# Side-chain swaps in a minibinder against a Bdellovibrio AraC-family regulator

The target is an AraC-family transcriptional regulator from Bdellovibrio, or possibly one domain of it.

Target sequence: MTHSFTQKADIKIVGISVRTSNGAEMKGSGKIGAHWQKFFSDGVMQKIPNQIAEGPIYAIYTDYESDVNGEYSFVLGKEVSSFDNLPDGLISKVLPASRYAAFTSKQGQMPNVVIELWQHIWGLSPADLGAERAYEADFEVYDQRSADPQNCQVDVFLSVR

Starting binder sequence: SLSREEQILAGLALVFSKYQQQQEYARQKAKENGGELDPETRELAEKAKAEMEERTAYLYRLL

Structure prediction before any mutation:
Amino acid sequence: MTHSFTQKADIKIVGISVRTSNGAEMKGSGKIGAHWQKFFSDGVMQKIPNQIAEGPIYAIYTDYESDVNGEYSFVLGKEVSSFDNLPDGLISKVLPASRYAAFTSKQGQMPNVVIELWQHIWGLSPADLGAERAYEADFEVYDQRSADPQNCQVDVFLSVR
Amino acid sequence: SLSREEQILAGLALVFSKYQQQQEYARQKAKENGGELDPETRELAEKAKAEMEERTAYLYRLL
């Protein structure tokens, strides 16, 4: 499995956000499951104005207190062309222009392909990655390639310095 | 409204996202403990994996 580097301009996201930590997720006070449930049950995608047409779902880890050991925001949303007419209850987030390490999973069954991708990522030293993680924004992209859970492929982007 | 496949995918993303953060927690604890999990964290990690596997199997039975 190999990765590439890419430069991205600012990404405008509208969606919902929750604050959590890996300790909370492990110890039964986690928020991520409920956040996914809310995203679908409240029809969040249907409420987002100004969406980039046929755009993917972004699952975003950002606003890190420090690194993976602290609190962070988990954002579920869609890319938008502007923040005009933002509905009450939704948030706007700009993922600032940044350099990213871009990974594409193997094609196969969810959740295995994404679990294996993250296990690979966690095993990389800075030398193996070819950069240091910036912890600005890290995100998963669920586009049309993820529509069939038995034959799925997902991209992950890690912000790097 | 979401199609059946989209609903199953959403459920799998939920299962994976939760498990991912649990794994990252366990990795960090092992790193702090010289590469080994302490017994409390090992038990939590085993439960997390079993739950992930059970929920995944359940979601696939709905397909």

All structures and binding outcomes here are computed predictions, not measurements.

## Alanine 26 to glutamine

Swapping the binder's alanine 26 to glutamine is predicted to diminish binding. Ala26, in the first helix, only grazes the target's Met26. A longer polar side chain may fit poorly there, but the mutant has no reliable modelled placement to confirm this. The starting design remains the running best.

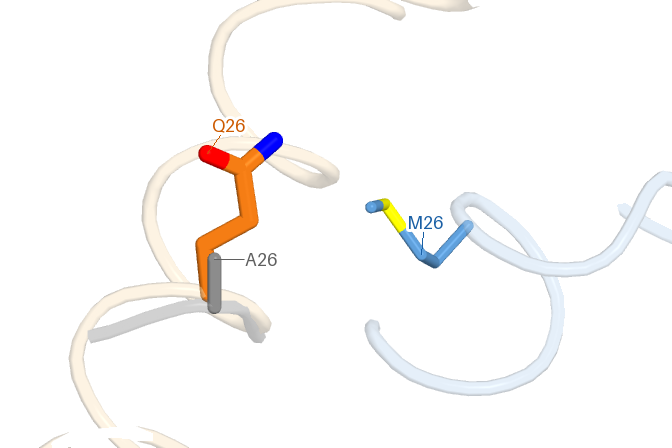
Alanine 26 to glutamine, with the old side chain in gray, the new one in orange and the target's Met26 in blue. Each close-up shows one of several predicted models, with close polar atoms joined by dashes; the discussion ignores those that don't recur across predictions.

## Glutamine 21 to histidine

Changing glutamine 21 to histidine leaves predicted binding about the same. In the first helix, Gln21 rests against target Glu25, Ile32 and Tyr61 and hydrogen-bonds to Tyr61 and Tyr72. Histidine keeps these neighbors and adds target Asn22, but bonds only to Tyr72, while binder Gln20 loses touch with target Trp122. Gains and losses may cancel, and the swap is not kept.

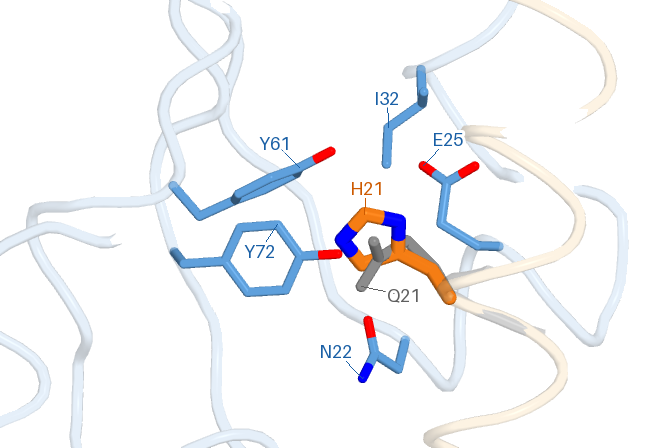
Glutamine 21 to histidine, among target Asn22, Glu25, Ile32, Tyr61 and Tyr72.

## Glutamine 20 to phenylalanine

The swap of glutamine 20 to phenylalanine is expected to diminish binding and is dropped. Gln20, also in the first helix, lies against target Trp118 and Trp122 and hydrogen-bonds to Tyr61 and Trp118. Phenylalanine cannot make those bonds and may be too bulky, though its placement is uncertain.

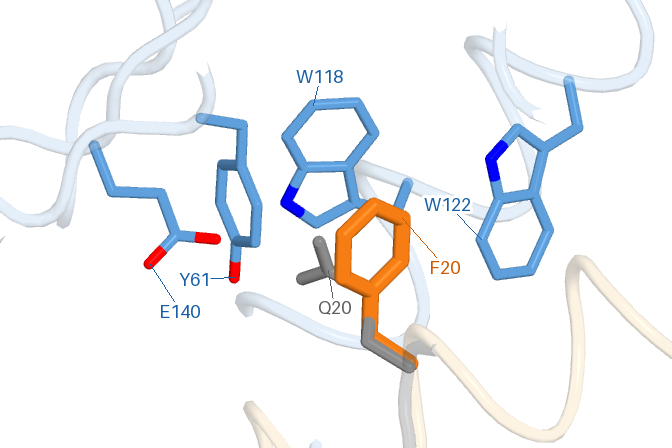
Glutamine 20 to phenylalanine, with target Tyr61, Trp118, Trp122 and Glu140.

## Glutamate 24 to proline and leucine 44 to glutamate

Together, glutamate 24 to proline and leucine 44 to glutamate are predicted to diminish binding sharply. Binder Glu24 hydrogen-bonds to target Asn22 and Trp122, while Leu44, in the second helix, touches target Met26. No dependable complex emerges. Proline may distort the first helix, and glutamate may suit a greasy contact poorly, but the effects cannot be separated. Neither swap is kept.

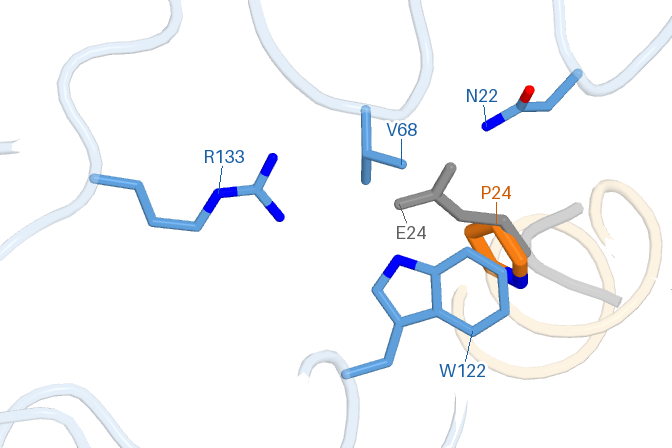
Glutamate 24 to proline, with target Asn22, Val68, Trp122 and Arg133.

## Glutamine 21 to asparagine

Predicted binding holds steady on shortening glutamine 21 to asparagine. Asn21 still meets target Glu25 and Ile32 and bonds to Tyr72, but no longer reaches Tyr61, suggesting that this hydrogen bond is dispensable. The running best is unchanged.

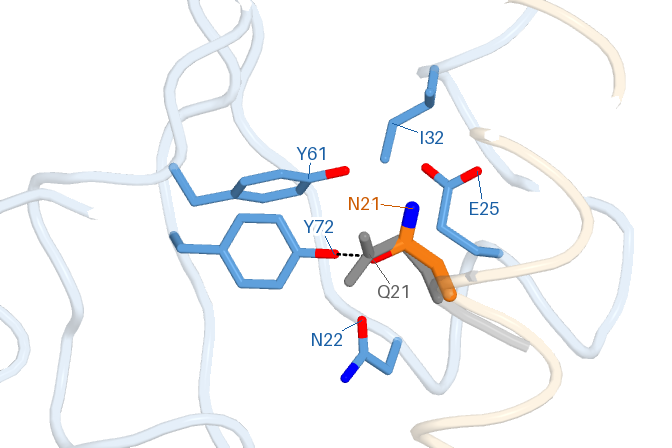
Glutamine 21 to asparagine, near target Glu25, Ile32, Tyr61 and Tyr72.

## Leucine 63 to serine

Changing leucine 63 to serine is predicted to boost binding. Leu63, in the binder's terminal loop, leans on target Gln150, whereas serine makes no lasting target contact. The contacts do not explain the gain, though a small polar residue may better suit a chain end. This mutant becomes the running best.

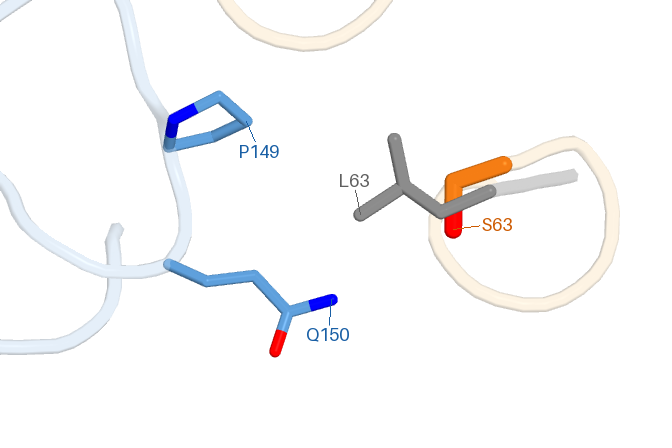
Leucine 63 to serine, with target Pro149 and Gln150.

## Glutamine 21 to phenylalanine and leucine 44 to tyrosine

Pairing glutamine 21 to phenylalanine with leucine 44 to tyrosine greatly diminishes predicted binding. The first swap removes the amide that bonds to target Tyr61 and Tyr72, and the second puts a larger side chain by target Met26. Either could be responsible, as the mutant cannot be placed with confidence. Both are discarded.

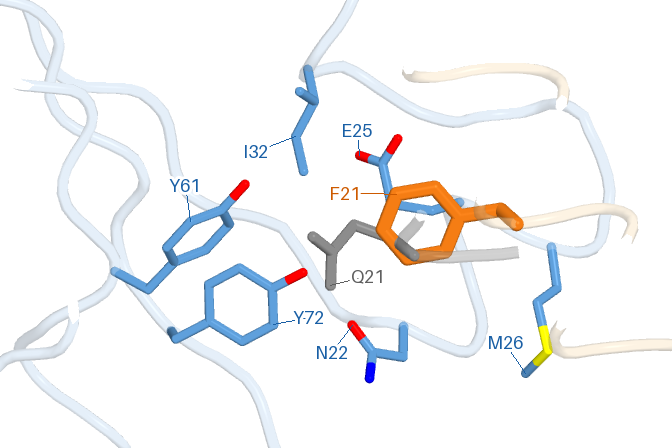
Glutamine 21 to phenylalanine, with target Glu25, Met26, Ile32, Tyr61 and Tyr72.

## Leucine 2 to aspartate

Swapping leucine 2 to aspartate makes little difference to modelled binding. The binder's opening loop loses its contact with target Phe40, while binder Leu9 picks up target Ala147. The Leu2 contact appears nonessential, and the running best stands.

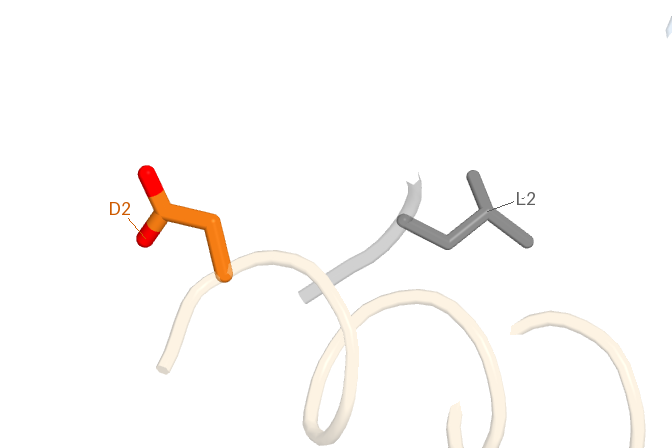
Leucine 2 to aspartate, with the old binder overlaid on the new pose and no target residue near enough to draw.

## Serine 17 to valine

The mutant with serine 17 to valine is predicted to diminish binding severely and is set aside. Ser17, midway along the first helix, sits against target Trp36 and hydrogen-bonds to it. Valine removes the hydroxyl and adds branched bulk. Either might matter, but there is no trustworthy complex to inspect.

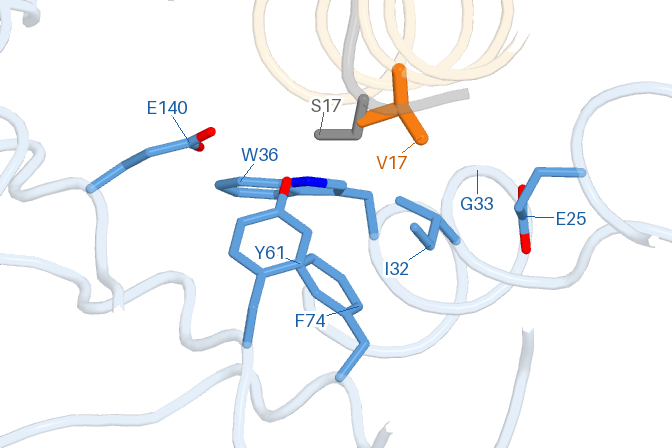
Serine 17 to valine, with target residues including Ile32, Trp36, Tyr61 and Phe74.

## Tyrosine 19 to asparagine

Changing tyrosine 19 to asparagine is expected to diminish binding greatly, so Tyr19 stays. From the first helix, its ring covers target Ile115. The mutant's position is unresolved, but a short polar amide is probably a poor partner for that hydrophobic side chain.

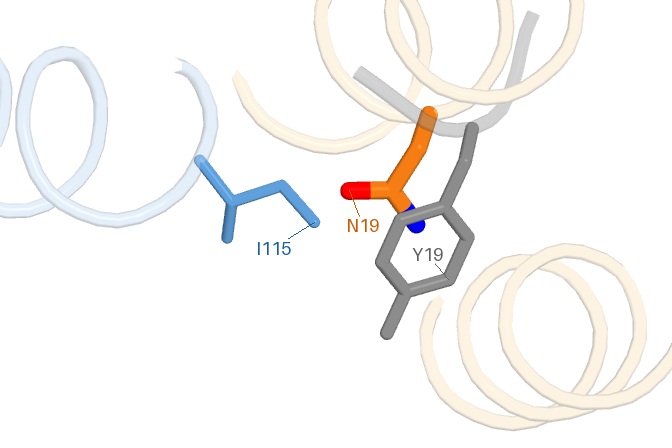
Tyrosine 19 to asparagine, beside target Ile115.

## Serine 17 to lysine

Predicted binding diminishes steeply with serine 17 to lysine, and the swap is rejected. A long, charged side chain replaces the small hydroxyl-bearing one at target Trp36, and no convincing bound arrangement results. As with valine, the site seems to prefer serine's size and hydrogen bond.

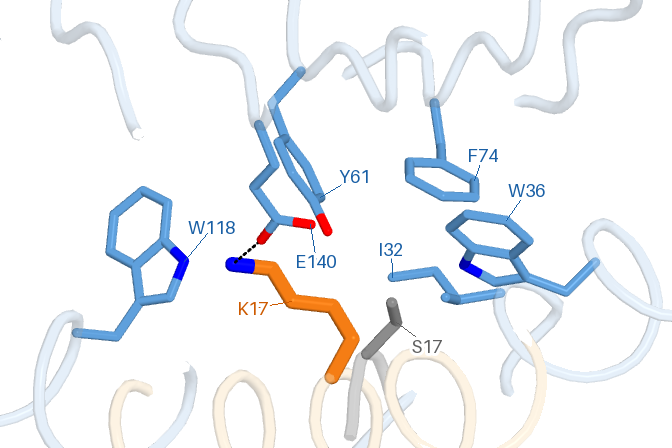
Serine 17 to lysine, with target residues including Trp36, Tyr61, Trp118 and Glu140.

## Glutamine 20 to valine

Swapping glutamine 20 to valine is predicted to boost binding strongly. Valine gives up the hydrogen bond to target Trp118 but still nestles against Trp118 and Trp122, and adds Ile115. Nearby, binder Phe16 shifts from target Ile115 and Trp118 toward Met110 and Tyr142. Since phenylalanine fares poorly at position 20, this patch likely favors a side chain that is compact as well as hydrophobic. Val20 joins Ser63 in the running best.

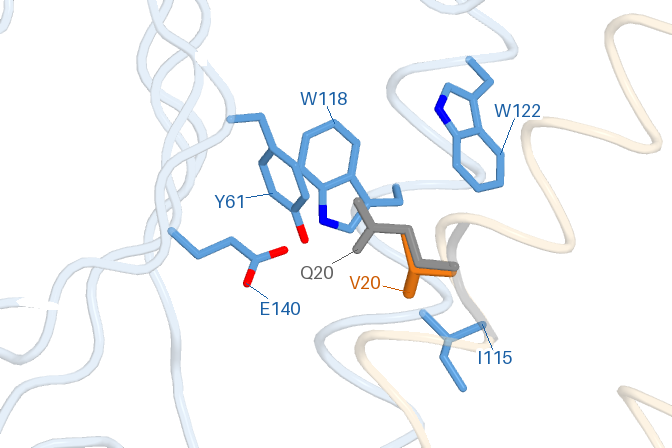
Glutamine 20 to valine, with target Tyr61, Ile115, Trp118 and Trp122.

## Leucine 14 to valine and serine 17 to methionine

Combining leucine 14 to valine with serine 17 to methionine sharply diminishes modelled binding. In the first helix, Val14 retains leucine's contacts with target Gly33, Trp36 and Gln37. Met17 touches Trp36 without the hydrogen bond, and binder Leu9 and Leu12 lose target Met110. Earlier mutants make the loss of serine a plausible cause, but valine may contribute. Neither is carried forward.

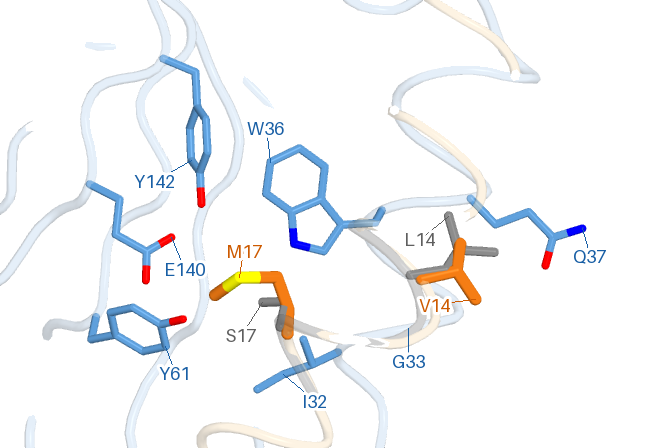
Leucine 14 to valine and serine 17 to methionine, near target Gly33, Trp36 and Gln37.

## Glutamine 21 to phenylalanine

On its own, glutamine 21 to phenylalanine is predicted to diminish binding greatly, and it is not kept. Gln21 contacts target Glu25, Ile32 and Tyr61, whereas the mutant has no reliable placement. Because histidine and asparagine are tolerated, a large, wholly nonpolar ring probably mismatches this partly polar site.

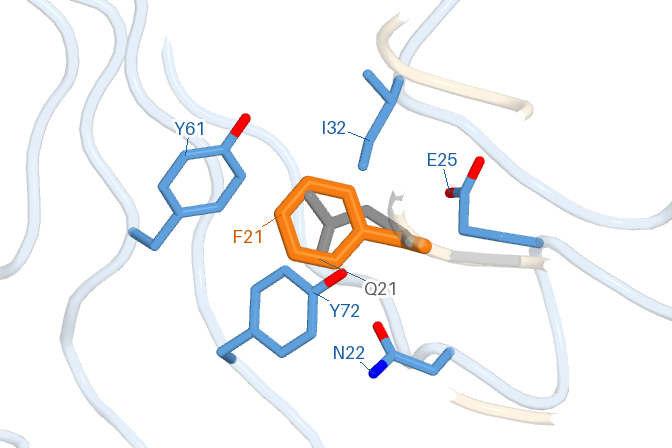
Glutamine 21 to phenylalanine, among target Asn22, Glu25, Ile32, Tyr61 and Tyr72.

## Leucine 9 to methionine and glutamine 21 to lysine

Leucine 9 to methionine and glutamine 21 to lysine jointly boost predicted binding. Early in the first helix, Met9 keeps the contact with target Met110 and extends to Pro149. Lys21 loses the hydrogen bond to target Tyr61 but adds Asn22 and Tyr72 to its neighbors. Both flexible chains may settle more fully onto the surface, though neither can be credited alone. Both enter the running best.

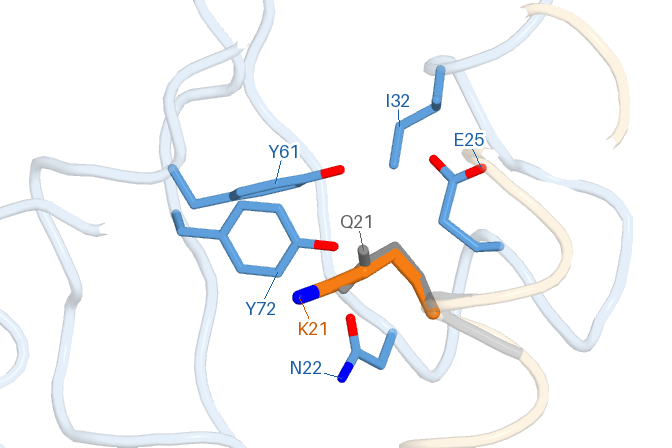
Glutamine 21 to lysine, among target Asn22, Glu25, Ile32, Tyr61 and Tyr72.

## Glutamate 5 to lysine

With glutamate 5 to lysine, computed binding is essentially unchanged. Near the start of the first helix, both side chains touch target Pro149, and lysine adds a salt bridge to Asp148. Such pairs often yield little when water competes for the charges, which may apply here. Glu5 stays.

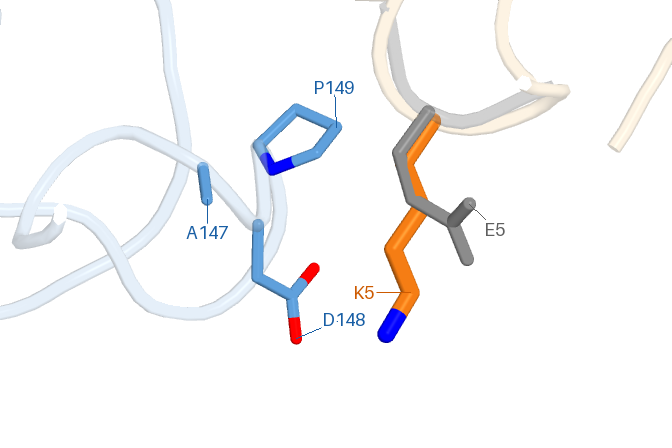
Glutamate 5 to lysine, beside target Ala147, Asp148 and Pro149.

## Glutamate 5 to phenylalanine and serine 17 to phenylalanine

A mutant carrying glutamate 5 to phenylalanine and serine 17 to phenylalanine is predicted to diminish binding. Binder position 5 trades target Pro149 for Ala147, and Phe17 meets target Trp36 and Tyr142 without serine's hydrogen bond. Binder Leu14 also loses Trp36, while binder Met9 and Tyr60 lose packing against Pro149. The new rings may disturb their neighbors' fit, and neither is retained.

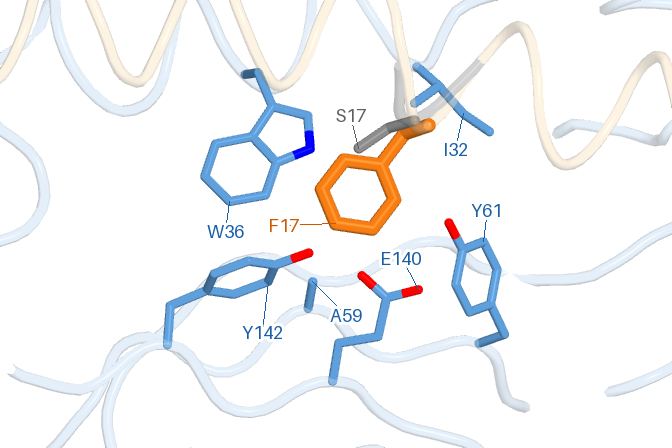
Serine 17 to phenylalanine, with target residues including Trp36, Tyr61 and Tyr142.

## Phenylalanine 16 to alanine

Trimming phenylalanine 16 to alanine is predicted to boost binding. This first-helix position keeps target Pro111 and Val114 but releases Met110 and Tyr142. Binder Met9 and Ala13 now reach Tyr142, and target Pro149 gains packing from binder Leu12 while losing it from Ile8 and Tyr60. Removing the ring may let the helix seat better. Ala16 is kept.

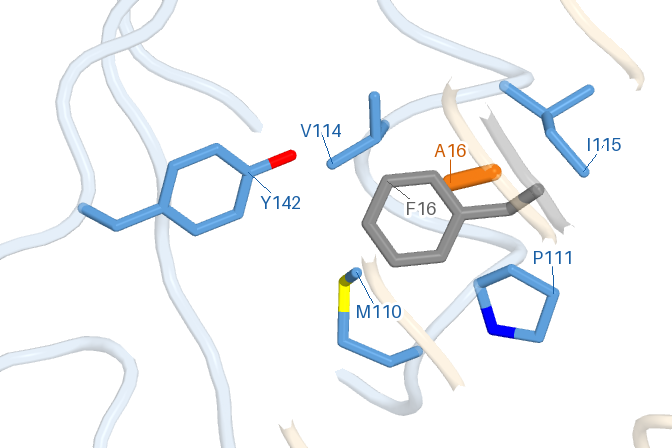
Phenylalanine 16 to alanine, with target Met110, Pro111, Val114, Ile115 and Tyr142.

## The combined swaps and what the target wants

The best design overall carries Met9, Ala16, Val20, Lys21 and Ser63, which together are predicted to boost binding greatly over the start.

Final sequence: SLSREEQIMAGLALVASKYVKQQEYARQKAKENGGELDPETRELAEKAKAEMEERTAYLYRLS

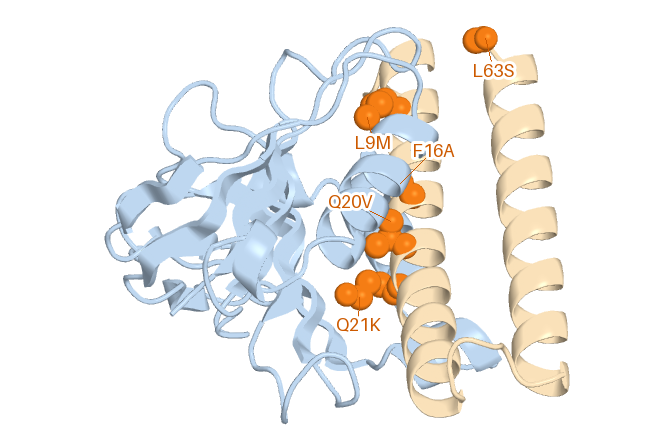
The final complex, with the target in pale blue, the binder in pale orange and side chains that differ from the start as orange spheres.

The predictions favor an interface carried by the binder's first helix, with small side chains at its center: alanine at 16 against target Pro111 and Val114, serine at 17 bonded to target Trp36, and valine at 20 against target Ile115, Trp118 and Trp122. They also favor keeping binder Tyr19 over target Ile115. Position 21 accepts several polar side chains, with lysine faring best when paired with methionine at 9.

Further along, binder Gln22, Gln23, Glu24, Tyr25 and Arg27 supply modelled hydrogen bonds, and Leu44, Met52, Thr56 and Tyr60 add contacts from the second helix, though none is tested alone. Positions 2 and 5 appear more forgiving, and serine is preferred to leucine at 63.

The predictions disfavor replacing Ser17, putting phenylalanine at 20 or 21, shrinking Tyr19 to asparagine, lengthening Ala26 to glutamine, and combining proline at 24 with glutamate at 44. On this surface, they tend to reward a close fit over added bulk.